# Editing a minibinder against CutA

The target was the divalent-cation tolerance protein CutA from Inhella.

Target sequence: MPAEVLLALTTLDSAAAAHQLAHQLVETRLAACVHIESLESVYRWDGQVRLSPEWRLLIKTTSERWAALRAFIDTHHPYEVPALVAWPCSQTPPQFAEWVRQETHPAPGGL

Starting binder: GPRRAGEGLSPEAQVASLIRKHRDIVDSFDKMPDGDVRMLHAAIVQKFEEAIAKFPELRGILERDLAELTRKTEARLAQ

The two are predicted to dock like this:
Amino acid sequence: MPAEVLLALTTLDSAAAAHQLAHQLVETRLAACVHIESLESVYRWDGQVRLSPEWRLLIKTTSERWAALRAFIDTHHPYEVPALVAWPCSQTPPQFAEWVRQETHPAPGGL
Amino acid sequence: GPRRAGEGLSPEAQVASLIRKHRDIVDSFDKMPDGDVRMLHAAIVQKFEEAIAKFPELRGILERDLAELTRKTEARLAQ
């Protein structure tokens, strides 16, 4: 089977950080495309339920790029424990899947 | 989503956390191609240089760990 298209989510606490990370992921071919969404999160932290604005990245990539993607996010994400989840796409039109695979191969001369 | 764990940590705890995270990243280099290894190692170097600037009193510990991560990276790239 060719590498599966993989969707991943992570969130950041500023639009500037989200935009920067999204650009880096595409420039390094760790993602073919990244959607950036503003949203609100409800979560428990230090014993208290909080409501905070966040920016979510929906990352379109492949299973072959996962190890590098996870490491890149661990290095560049401002959170100590970034929210990062991923799942494979069970149904992807062949032309779109091929585009994602092409755009996530390391560039020629990618060192 | 979760906030920075250890928010309010001492400089020593922040540096220990940074070191642990990047050792884990270097331990994963066997799972990725050489180009990604080189790109990530360059990012790790920059992150450690930023930490040295922020916590100059901890420079020795940071430089020692970065040298070890660099040695491991070079060994991986020589395979």
């Amino acid at each position: 089977m060719p590498a599966e298209v993989l969707l991943a989510l992570t969130t950041l606490d500023s639009a500037a950080a989200a935009h920067q990370l999204a650009h880096q992921l595409v420039e390094t071919r760790l993602a073919a495309c990244v959607h950036i969404e503003s949203l609100e999160s409800v979560y428990r932290w230090d014993g208290q339920v909080r409501l905070s604005p966040e920016w979510r990245l929906l990352i379109k990539t492949t299973s072959e790029r996962w190890a590098a993607l996870r490491a890149f996010i661990d290095t560049h994400h401002p959170y100590e424990v970034p929210a990062l989840v991923a799942w494979p796409c069970s149904q992807t039109p062949p032309q779109f899947a091929e585009w994602v695979r092409q755009e996530t191969h390391p560039a020629p001369g990618g060192l | 989503g979760p906030r920075r764990a250890g928010e309010g940590l001492s400089p020593e705890a922040q540096v220990a956390s940074l070191i642990r995270k990047h050792r884990d990243i270097v331990d994963s280099f066997d799972k990725m191609p050489d180009g990604d290894v080189r790109m990530l190692h360059a990012a790790i170097v920059q992150k450690f240089e930023e930490a040295i600037a922020k916590f100059p009193e901890l420079r020795g510990i940071l430089e020692r760990d970065l040298a070890e991560l660099t040695r491991k990276t070079e060994a991986r790239l020589a395979q």

All structures here were computer models, and the effects on binding were predicted from them rather than measured.

## Mutant 1: K21R + A43K

The binder's Lys21, in helix 1, rested against target Asp74, while its Ala43, in helix 2, grazed target Thr75 and His76. Editing both left predicted affinity about level, so the starting design stayed. Arg21 formed a salt bridge with target Glu80 and Lys43 reached target His76, but these contacts brought no clear net gain.

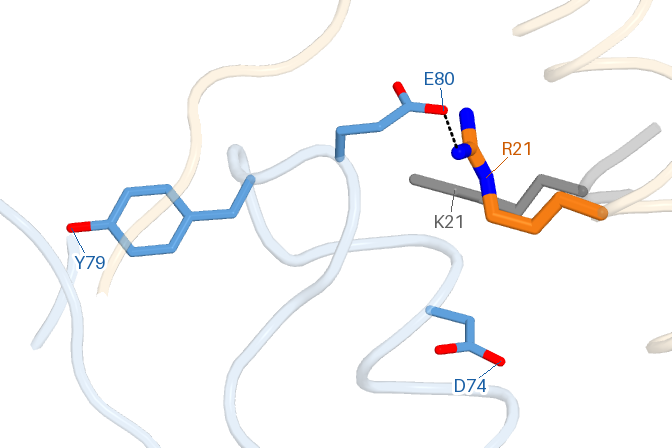
K21R near target Asp74, Tyr79 and Glu80, with the old side chain gray, the new one orange and target residues blue. These views use one predicted model apiece and draw its polar contacts as dashes; a bond that most other predictions lack is treated as absent in the text.

## Mutant 2: K21R + S28A + P33Y

Alongside the same Lys21 edit came changes at Ser28 in helix 1, which brushed target Ala71, and loop residue Pro33, which brushed target Arg65 and Pro106. The modelled interaction got stronger, and this became the best design so far.

Tyr33 hydrogen-bonded to target Glu64 and lay against Glu64, Arg65 and Pro106. Arg21 only skimmed target Glu80, and Ala28 had no lasting contact. Tyrosine's broad ring and hydroxyl were the likeliest source of the gain, though not tested alone.

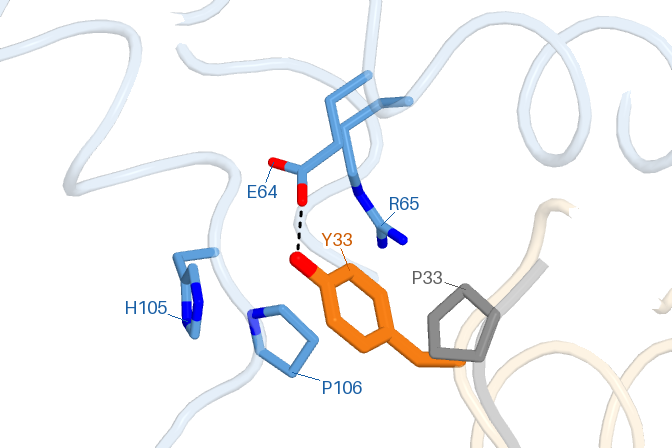
P33Y with target Glu64, Arg65, His105 and Pro106.

## Mutant 3: Y33H + L40N + I44V

Tyr33 held those new contacts. In helix 2, Leu40 sat on target Ala71 and Phe72, and Ile44 had no consistent partner. Predicted affinity fell sharply, with no reliable binding pose. Shrinking the ring and putting a polar asparagine against a hydrophobic patch could both have contributed.

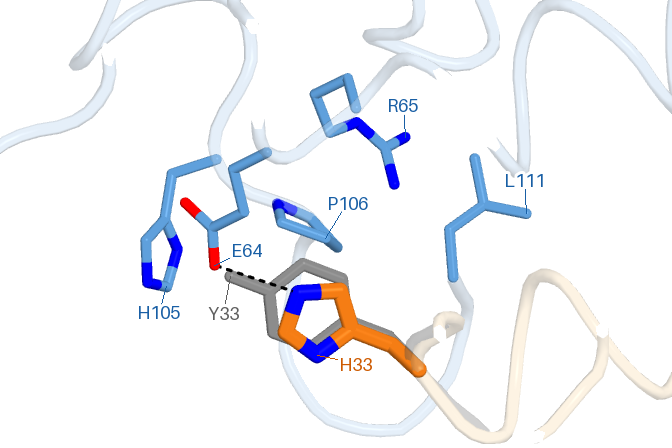
Y33H with target Glu64, Arg65 and Pro106.

## Mutant 4: G35A + D36E + R38K

In helix 2, Gly35 made a backbone hydrogen bond with target Leu111, which Arg38 also grazed. Asp36 formed a salt bridge with target Arg65 and touched Ala68. Together these edits were expected to hurt badly, and the binder could not be placed confidently. Glutamate keeps the charge but adds a carbon, so a fussy salt-bridge geometry was one possible cause.

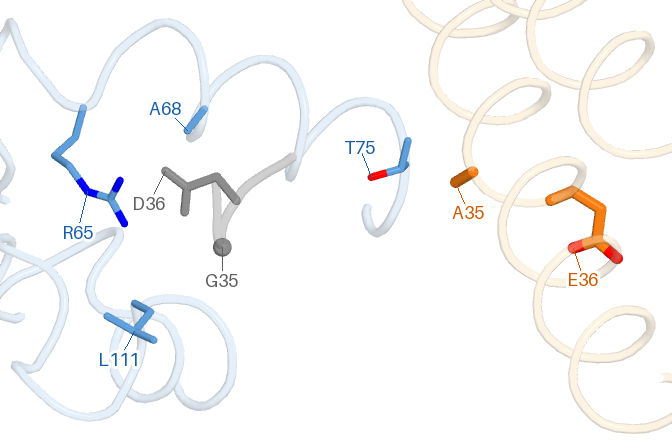
D36E and G35A overlaid on the parent's pose, near target Arg65, Ala68 and Leu111.

## Mutant 5: G35W + L40F + K47T

These helix 2 edits replaced Gly35 by target Leu111, Leu40 on target Ala71 and Phe72, and Lys47 on target Thr75. The mutant underperformed in silico.

Trp35 spread over target Thr28, Arg29, Pro106 and Leu111, and Phe40 added target Ala68. However, binder Asp36 lost its contact with Ala68, and Thr47 no longer held the target. The bulky rings may have disturbed a close fit.

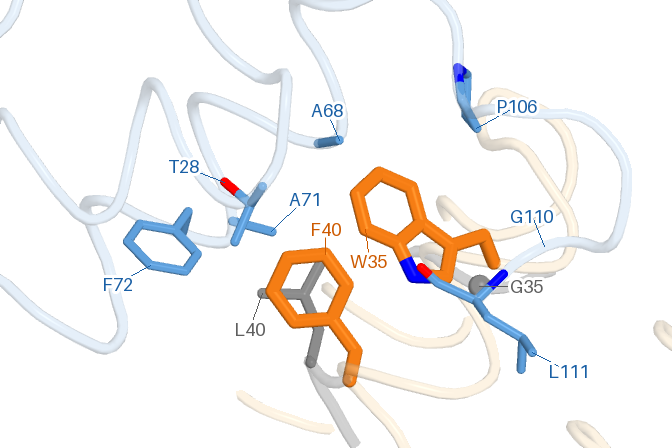
L40F and G35W with target Thr28, Ala68, Phe72 and Leu111.

## Mutant 6: I25P + L40I

Ile25 in helix 1 and Leu40 both touched target Ala71, with Leu40 also on Phe72. This pair was expected to enhance affinity and was carried forward.

Pro25 contacted target Ala71 and Asp74, while Ile40 kept leucine's partners. Farther away, binder Arg4 met target Pro78, and the backbones of binder Ala5 and Gly6 bonded to target Pro78 and Glu80. Proline usually strains a helix, but here the pair may have reseated the binder to suit its N-terminal loop.

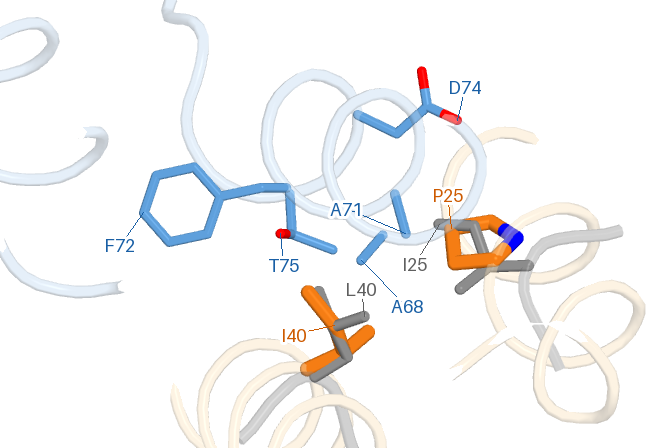
L40I and I25P with target Ala71, Phe72 and Asp74.

## Mutant 7: R21E + K31Y

By now Arg21 donated hydrogen bonds to the backbone of target Asp74, His77 and Tyr79, and loop residue Lys31 leaned on target Ala67. The modelled interaction became much weaker.

Glu21 put a negative charge beside target Glu80, and Tyr31 only skimmed target Glu64 and Ala67. A carboxylate cannot donate to backbone carbonyls, so lost bonds plus repulsion probably explained much of the drop.

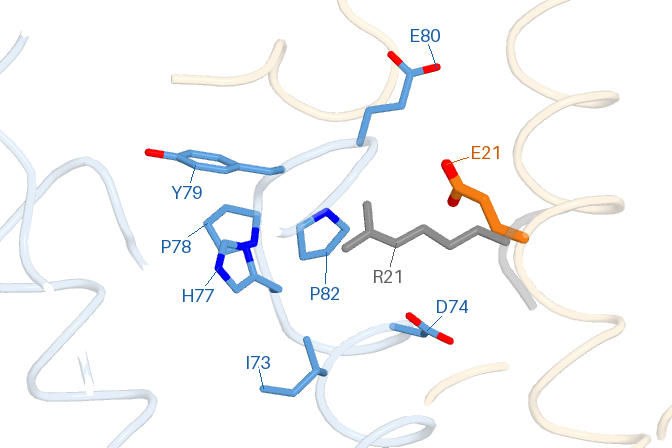
R21E with target Asp74, His77, Tyr79 and Glu80.

## Mutant 8: R3Y + Y33E + K47Y

Arg3, in the N-terminal loop, lay on target Trp45 and made a backbone bond with Glu80. Tyr33 engaged target Glu64 and Pro106, and Lys47 grazed target Thr75. Predicted affinity dropped steeply.

Tyr3 kept the backbone bond but moved to target Tyr79, and Tyr47 remained peripheral. Glu33 faced target Glu64, trading a hydrogen bond for repulsion, which likely compounded the loss of the Trp45 contact.

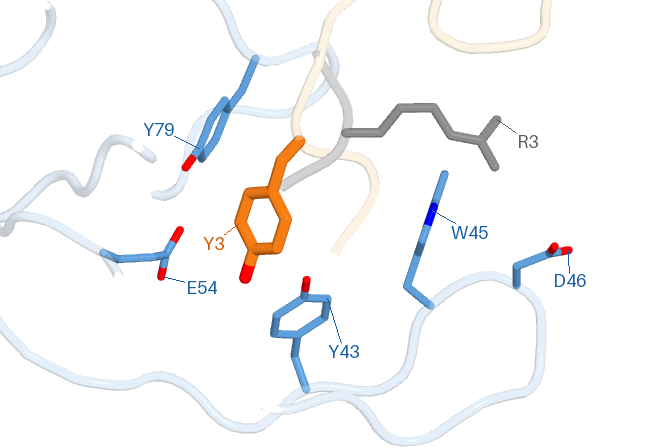
R3Y with target Tyr43, Trp45 and Tyr79.

## Mutant 9: P25Y + A43R

Pro25 sat on target Ala71 and Asp74, and Ala43 hardly reached target Thr75 and His76. The edits were expected to make little difference and were not kept.

Arg43 contacted both of alanine's neighbors and bonded to the Thr75 backbone. Meanwhile Tyr25 found no stable partner, and binder Arg21 swapped two backbone bonds for a salt bridge with target Glu80. Gains and losses may have cancelled.

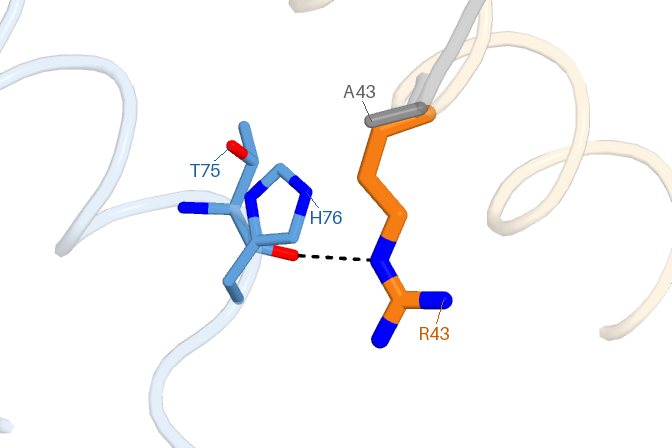
A43R with target Thr75 and His76.

## Mutant 10: P25E + M39H + K47Q

Besides Pro25 and the peripheral Lys47, this mutant changed Met39, which lay on target Thr28 and Phe72 from helix 2. It underperformed severely in silico and gave no trustworthy pose. Plausibly, Glu25 was repelled by target Asp74, or histidine fitted poorly where flexible, nonpolar methionine had been.

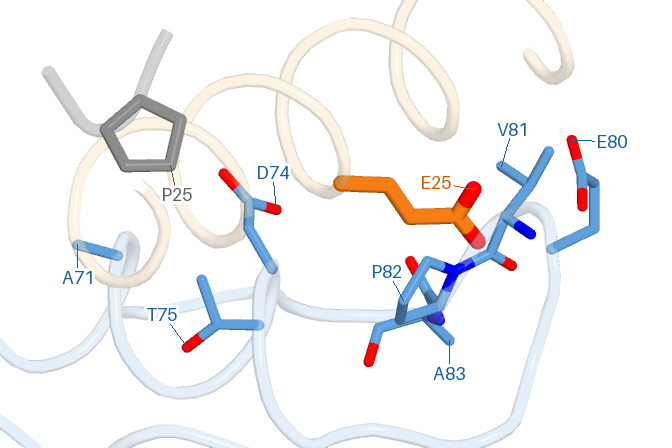
P25E overlaid on the parent's pose, near target Ala71, Asp74 and Thr75.

## Mutant 11: A5K + R21K + Y33F

Ala5 made a backbone bond with target Pro78, Arg21 bonded to three target backbone groups, and Tyr33 bonded to target Glu64. The combination was expected to reduce affinity.

Lys5 lost its bond, Lys21 kept those to target Asp74 and Tyr79 but not His77, and Phe33 kept its packing without the hydroxyl's bond. Binder Arg4 and Gly6 also lost contacts. Several small losses probably added up.

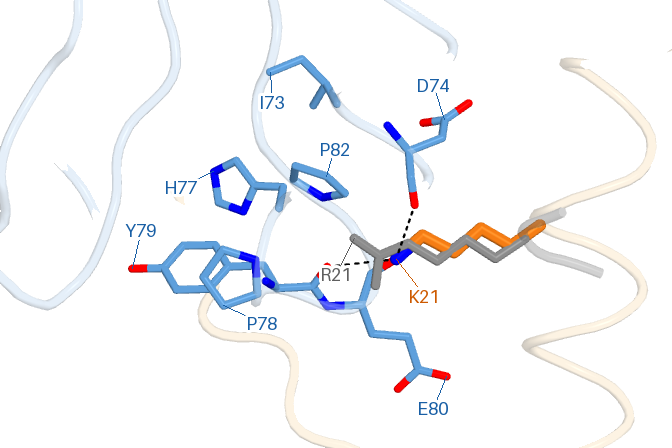
R21K with target Asp74, His77 and Tyr79.

## Mutant 12: G1R + D36S

Terminal Gly1 brushed target Trp45, while Asp36 paired with target Arg65. Predicted affinity plunged, and no dependable pose emerged. Short, neutral serine cannot form a salt bridge, making D36S the stronger suspect, although G1R was not cleared.

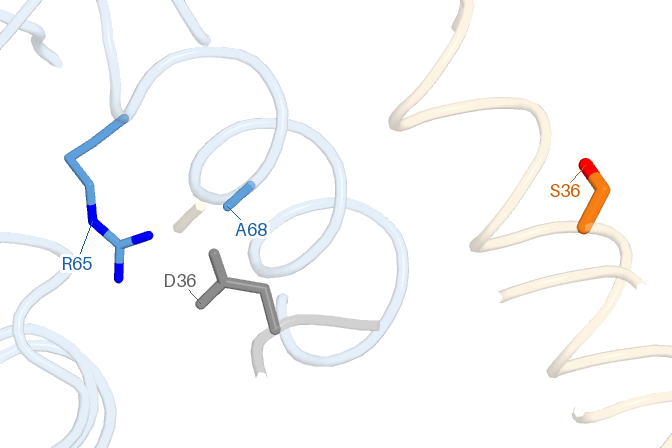
D36S overlaid on the parent's pose, near target Arg65 and Ala68.

## Mutant 13: R3K + R21F + D36E

These edits touched Arg3 on target Trp45, Arg21 at the target's backbone around His77, and Asp36 at target Arg65. The modelled interaction weakened greatly, leaving the pose uncertain. Phenylalanine cannot supply arginine's hydrogen bonds, and D36E had appeared in an earlier large loss, so blame could not be assigned to one edit.

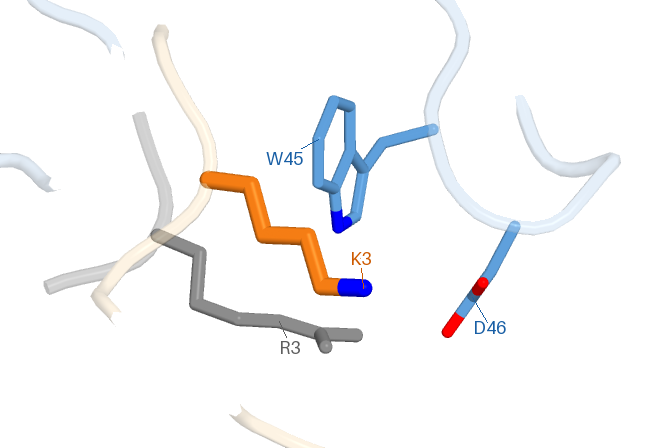
R3K with target Trp45 and Asp46.

## Mutant 14: P25V + Y33D + I40L

Pro25 and Ile40 covered the target helix around Ala71, and Tyr33 engaged target Glu64 and Pro106. This set was expected to hurt.

Leu40 kept the same partners, but Val25 touched only Ala71 and Asp33 only Pro106. Binder Arg21 again traded two backbone bonds for a salt bridge with target Glu80. Losing tyrosine's hold on Glu64 probably contributed.

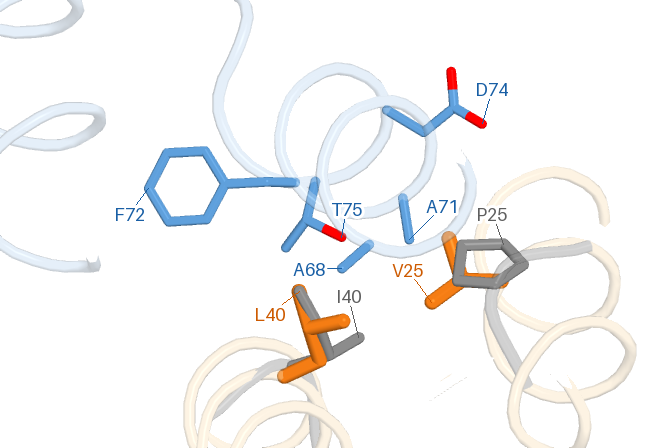
I40L and P25V with target Ala71, Phe72 and Asp74.

## Mutant 15: R4E + A5L

In the N-terminal loop, Arg4 formed a salt bridge with target Asp13 and rested on Pro78, whose backbone bonded to binder Ala5. Predicted affinity fell.

Glu4 lost steady contact, Leu5 turned to target Trp45, and binder Gly6 and Ser17 lost their bonds to target Glu80. Reversing the charge near Asp13 may have unseated the loop.

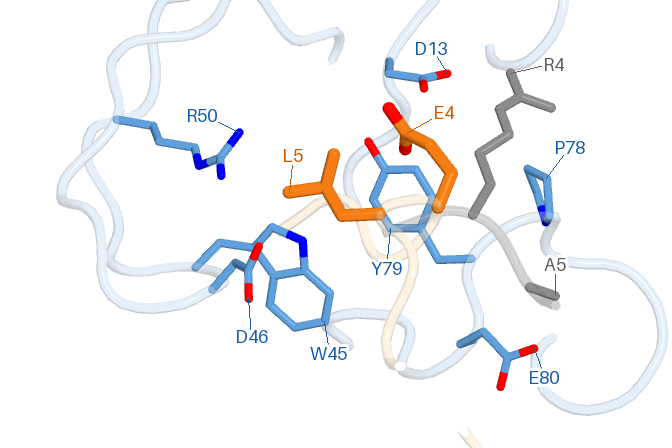
R4E and A5L with target Asp13, Trp45 and Pro78.

## Mutant 16: G1I + P2F + D36Q

Gly1 grazed target Trp45, Pro2 lay on target Tyr79, and Asp36 paired with target Arg65. The edits were expected to reduce affinity drastically, and the complex could not be modelled with confidence. Glutamine removes the charge, and every mutant replacing Asp36 had now lost its pose, although the bulkier terminus could also have interfered.

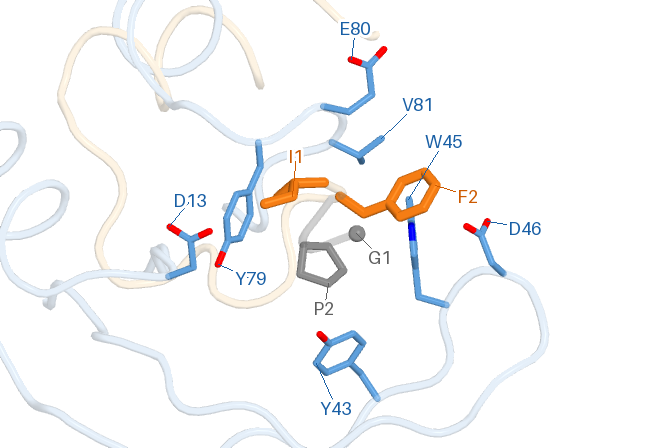
P2F and G1I overlaid on the parent's pose, near target Asp13, Trp45 and Tyr79.

## Mutant 17: G1N + S17R + A43K

Gly1 and Ala43 had only glancing contacts, while Ser17 in helix 1 hydrogen-bonded to target Glu80. The mutant outperformed its parent in silico and became the best design so far.

Asn1 bonded to target Asp13, Arg17 formed a salt bridge with Glu80, and Lys43 lay on target Thr75 and His76. Binder Pro2 also engaged target Trp45 and Arg50. Since A43K had brought no clear gain alongside K21R in mutant 1, the bonds to the two acids seemed the likelier explanation.

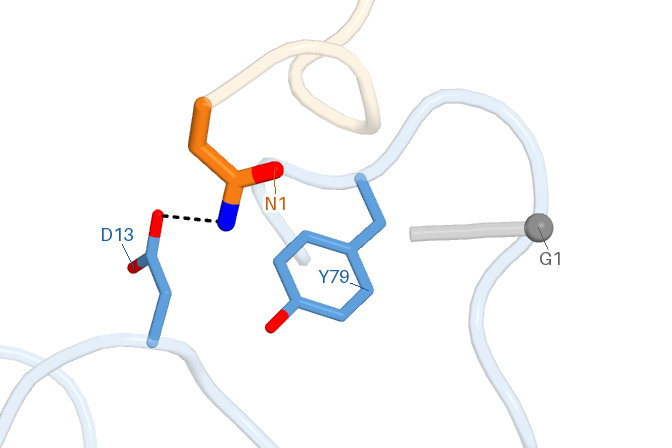
G1N near target Asp13 and Tyr79, with the parent overlaid on the mutant's pose.

## Mutant 18: R17K + D24Y

In helix 1, Arg17 paired with target Glu80 and Asp24 hardly touched target Arg70. The modelled interaction was essentially unchanged, so neither edit was kept. Lys17 preserved the salt bridge, suggesting that either positive residue could serve. Tyr24 settled on target Arg70 and Ala71 without evident benefit.

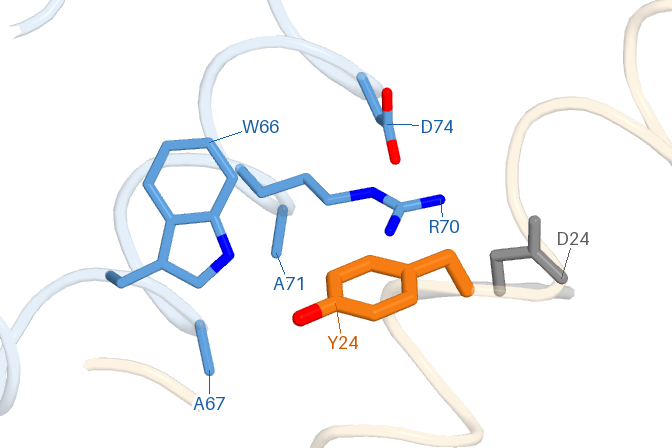
D24Y with target Arg70, Ala71 and Asp74.

## Mutant 19: R3Q + D24A + M32A

Arg3 now lay among target Tyr43, Trp45 and Tyr79 and formed a salt bridge with Glu54. Asp24 grazed target Arg70, and loop residue Met32 covered target Ala67, Ala68 and Ala71. Predicted affinity fell a long way, with no credible pose. Losing arginine's charge and methionine's nonpolar bulk probably mattered more than trimming Asp24.

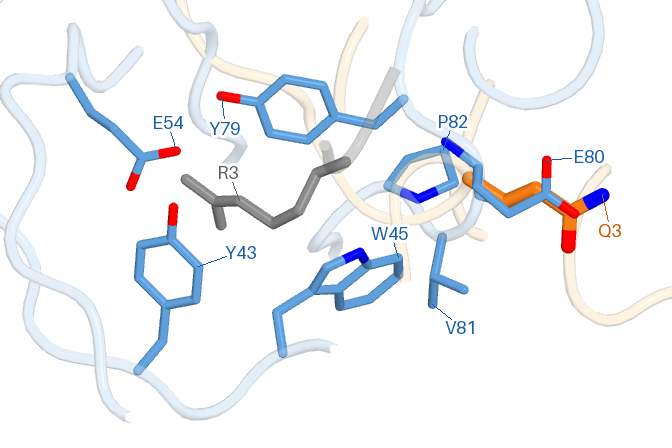
R3Q overlaid on the parent's pose, near target Tyr43, Trp45, Glu54 and Tyr79.

## The final design

Mutant 17 was the best overall, carrying G1N + S17R + K21R + I25P + S28A + P33Y + L40I + A43K. It had a confidently modelled interface and far outperformed the starting design in silico.

Final sequence: NPRRAGEGLSPEAQVARLIRRHRDPVDAFDKMYDGDVRMIHAKIVQKFEEAIAKFPELRGILERDLAELTRKTEARLAQ

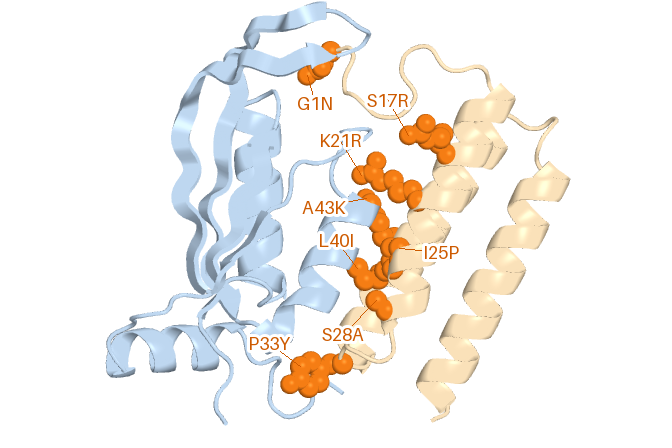
The final complex, with the target pale blue, the binder pale orange and changed side chains as orange spheres.

## What this target wants from a binder

Because edits always came in groups, these preferences are inferences. On the target helix spanning Ala67 to Thr75, the predictions favored compact or flexible nonpolar side chains: binder Pro25, Met32, Met39 and Ile40, with Lys43 reaching target His76 at the edge. Beside that patch, they favored binder Asp36 against target Arg65, and Tyr33 to supply both a ring and a hydrogen bond to target Glu64.

Around the target's His77 to Glu80 loop, they favored donors and positive charge, with binder Arg21 bonding to the backbone and arginine or lysine at 17 pairing with Glu80. The binder's N-terminal loop added backbone bonds, Arg3 among the target's aromatics and Glu54, and Asn1 and Arg4 at target Asp13.

The predictions argued against acids at binder positions 4, 21, 25 and 33, all near target acids, and against replacing Asp36 or Arg3, even conservatively. Polar residues at 39 or 40, and large rings at 35 and 40, also appeared only in mutants with weaker predicted binding.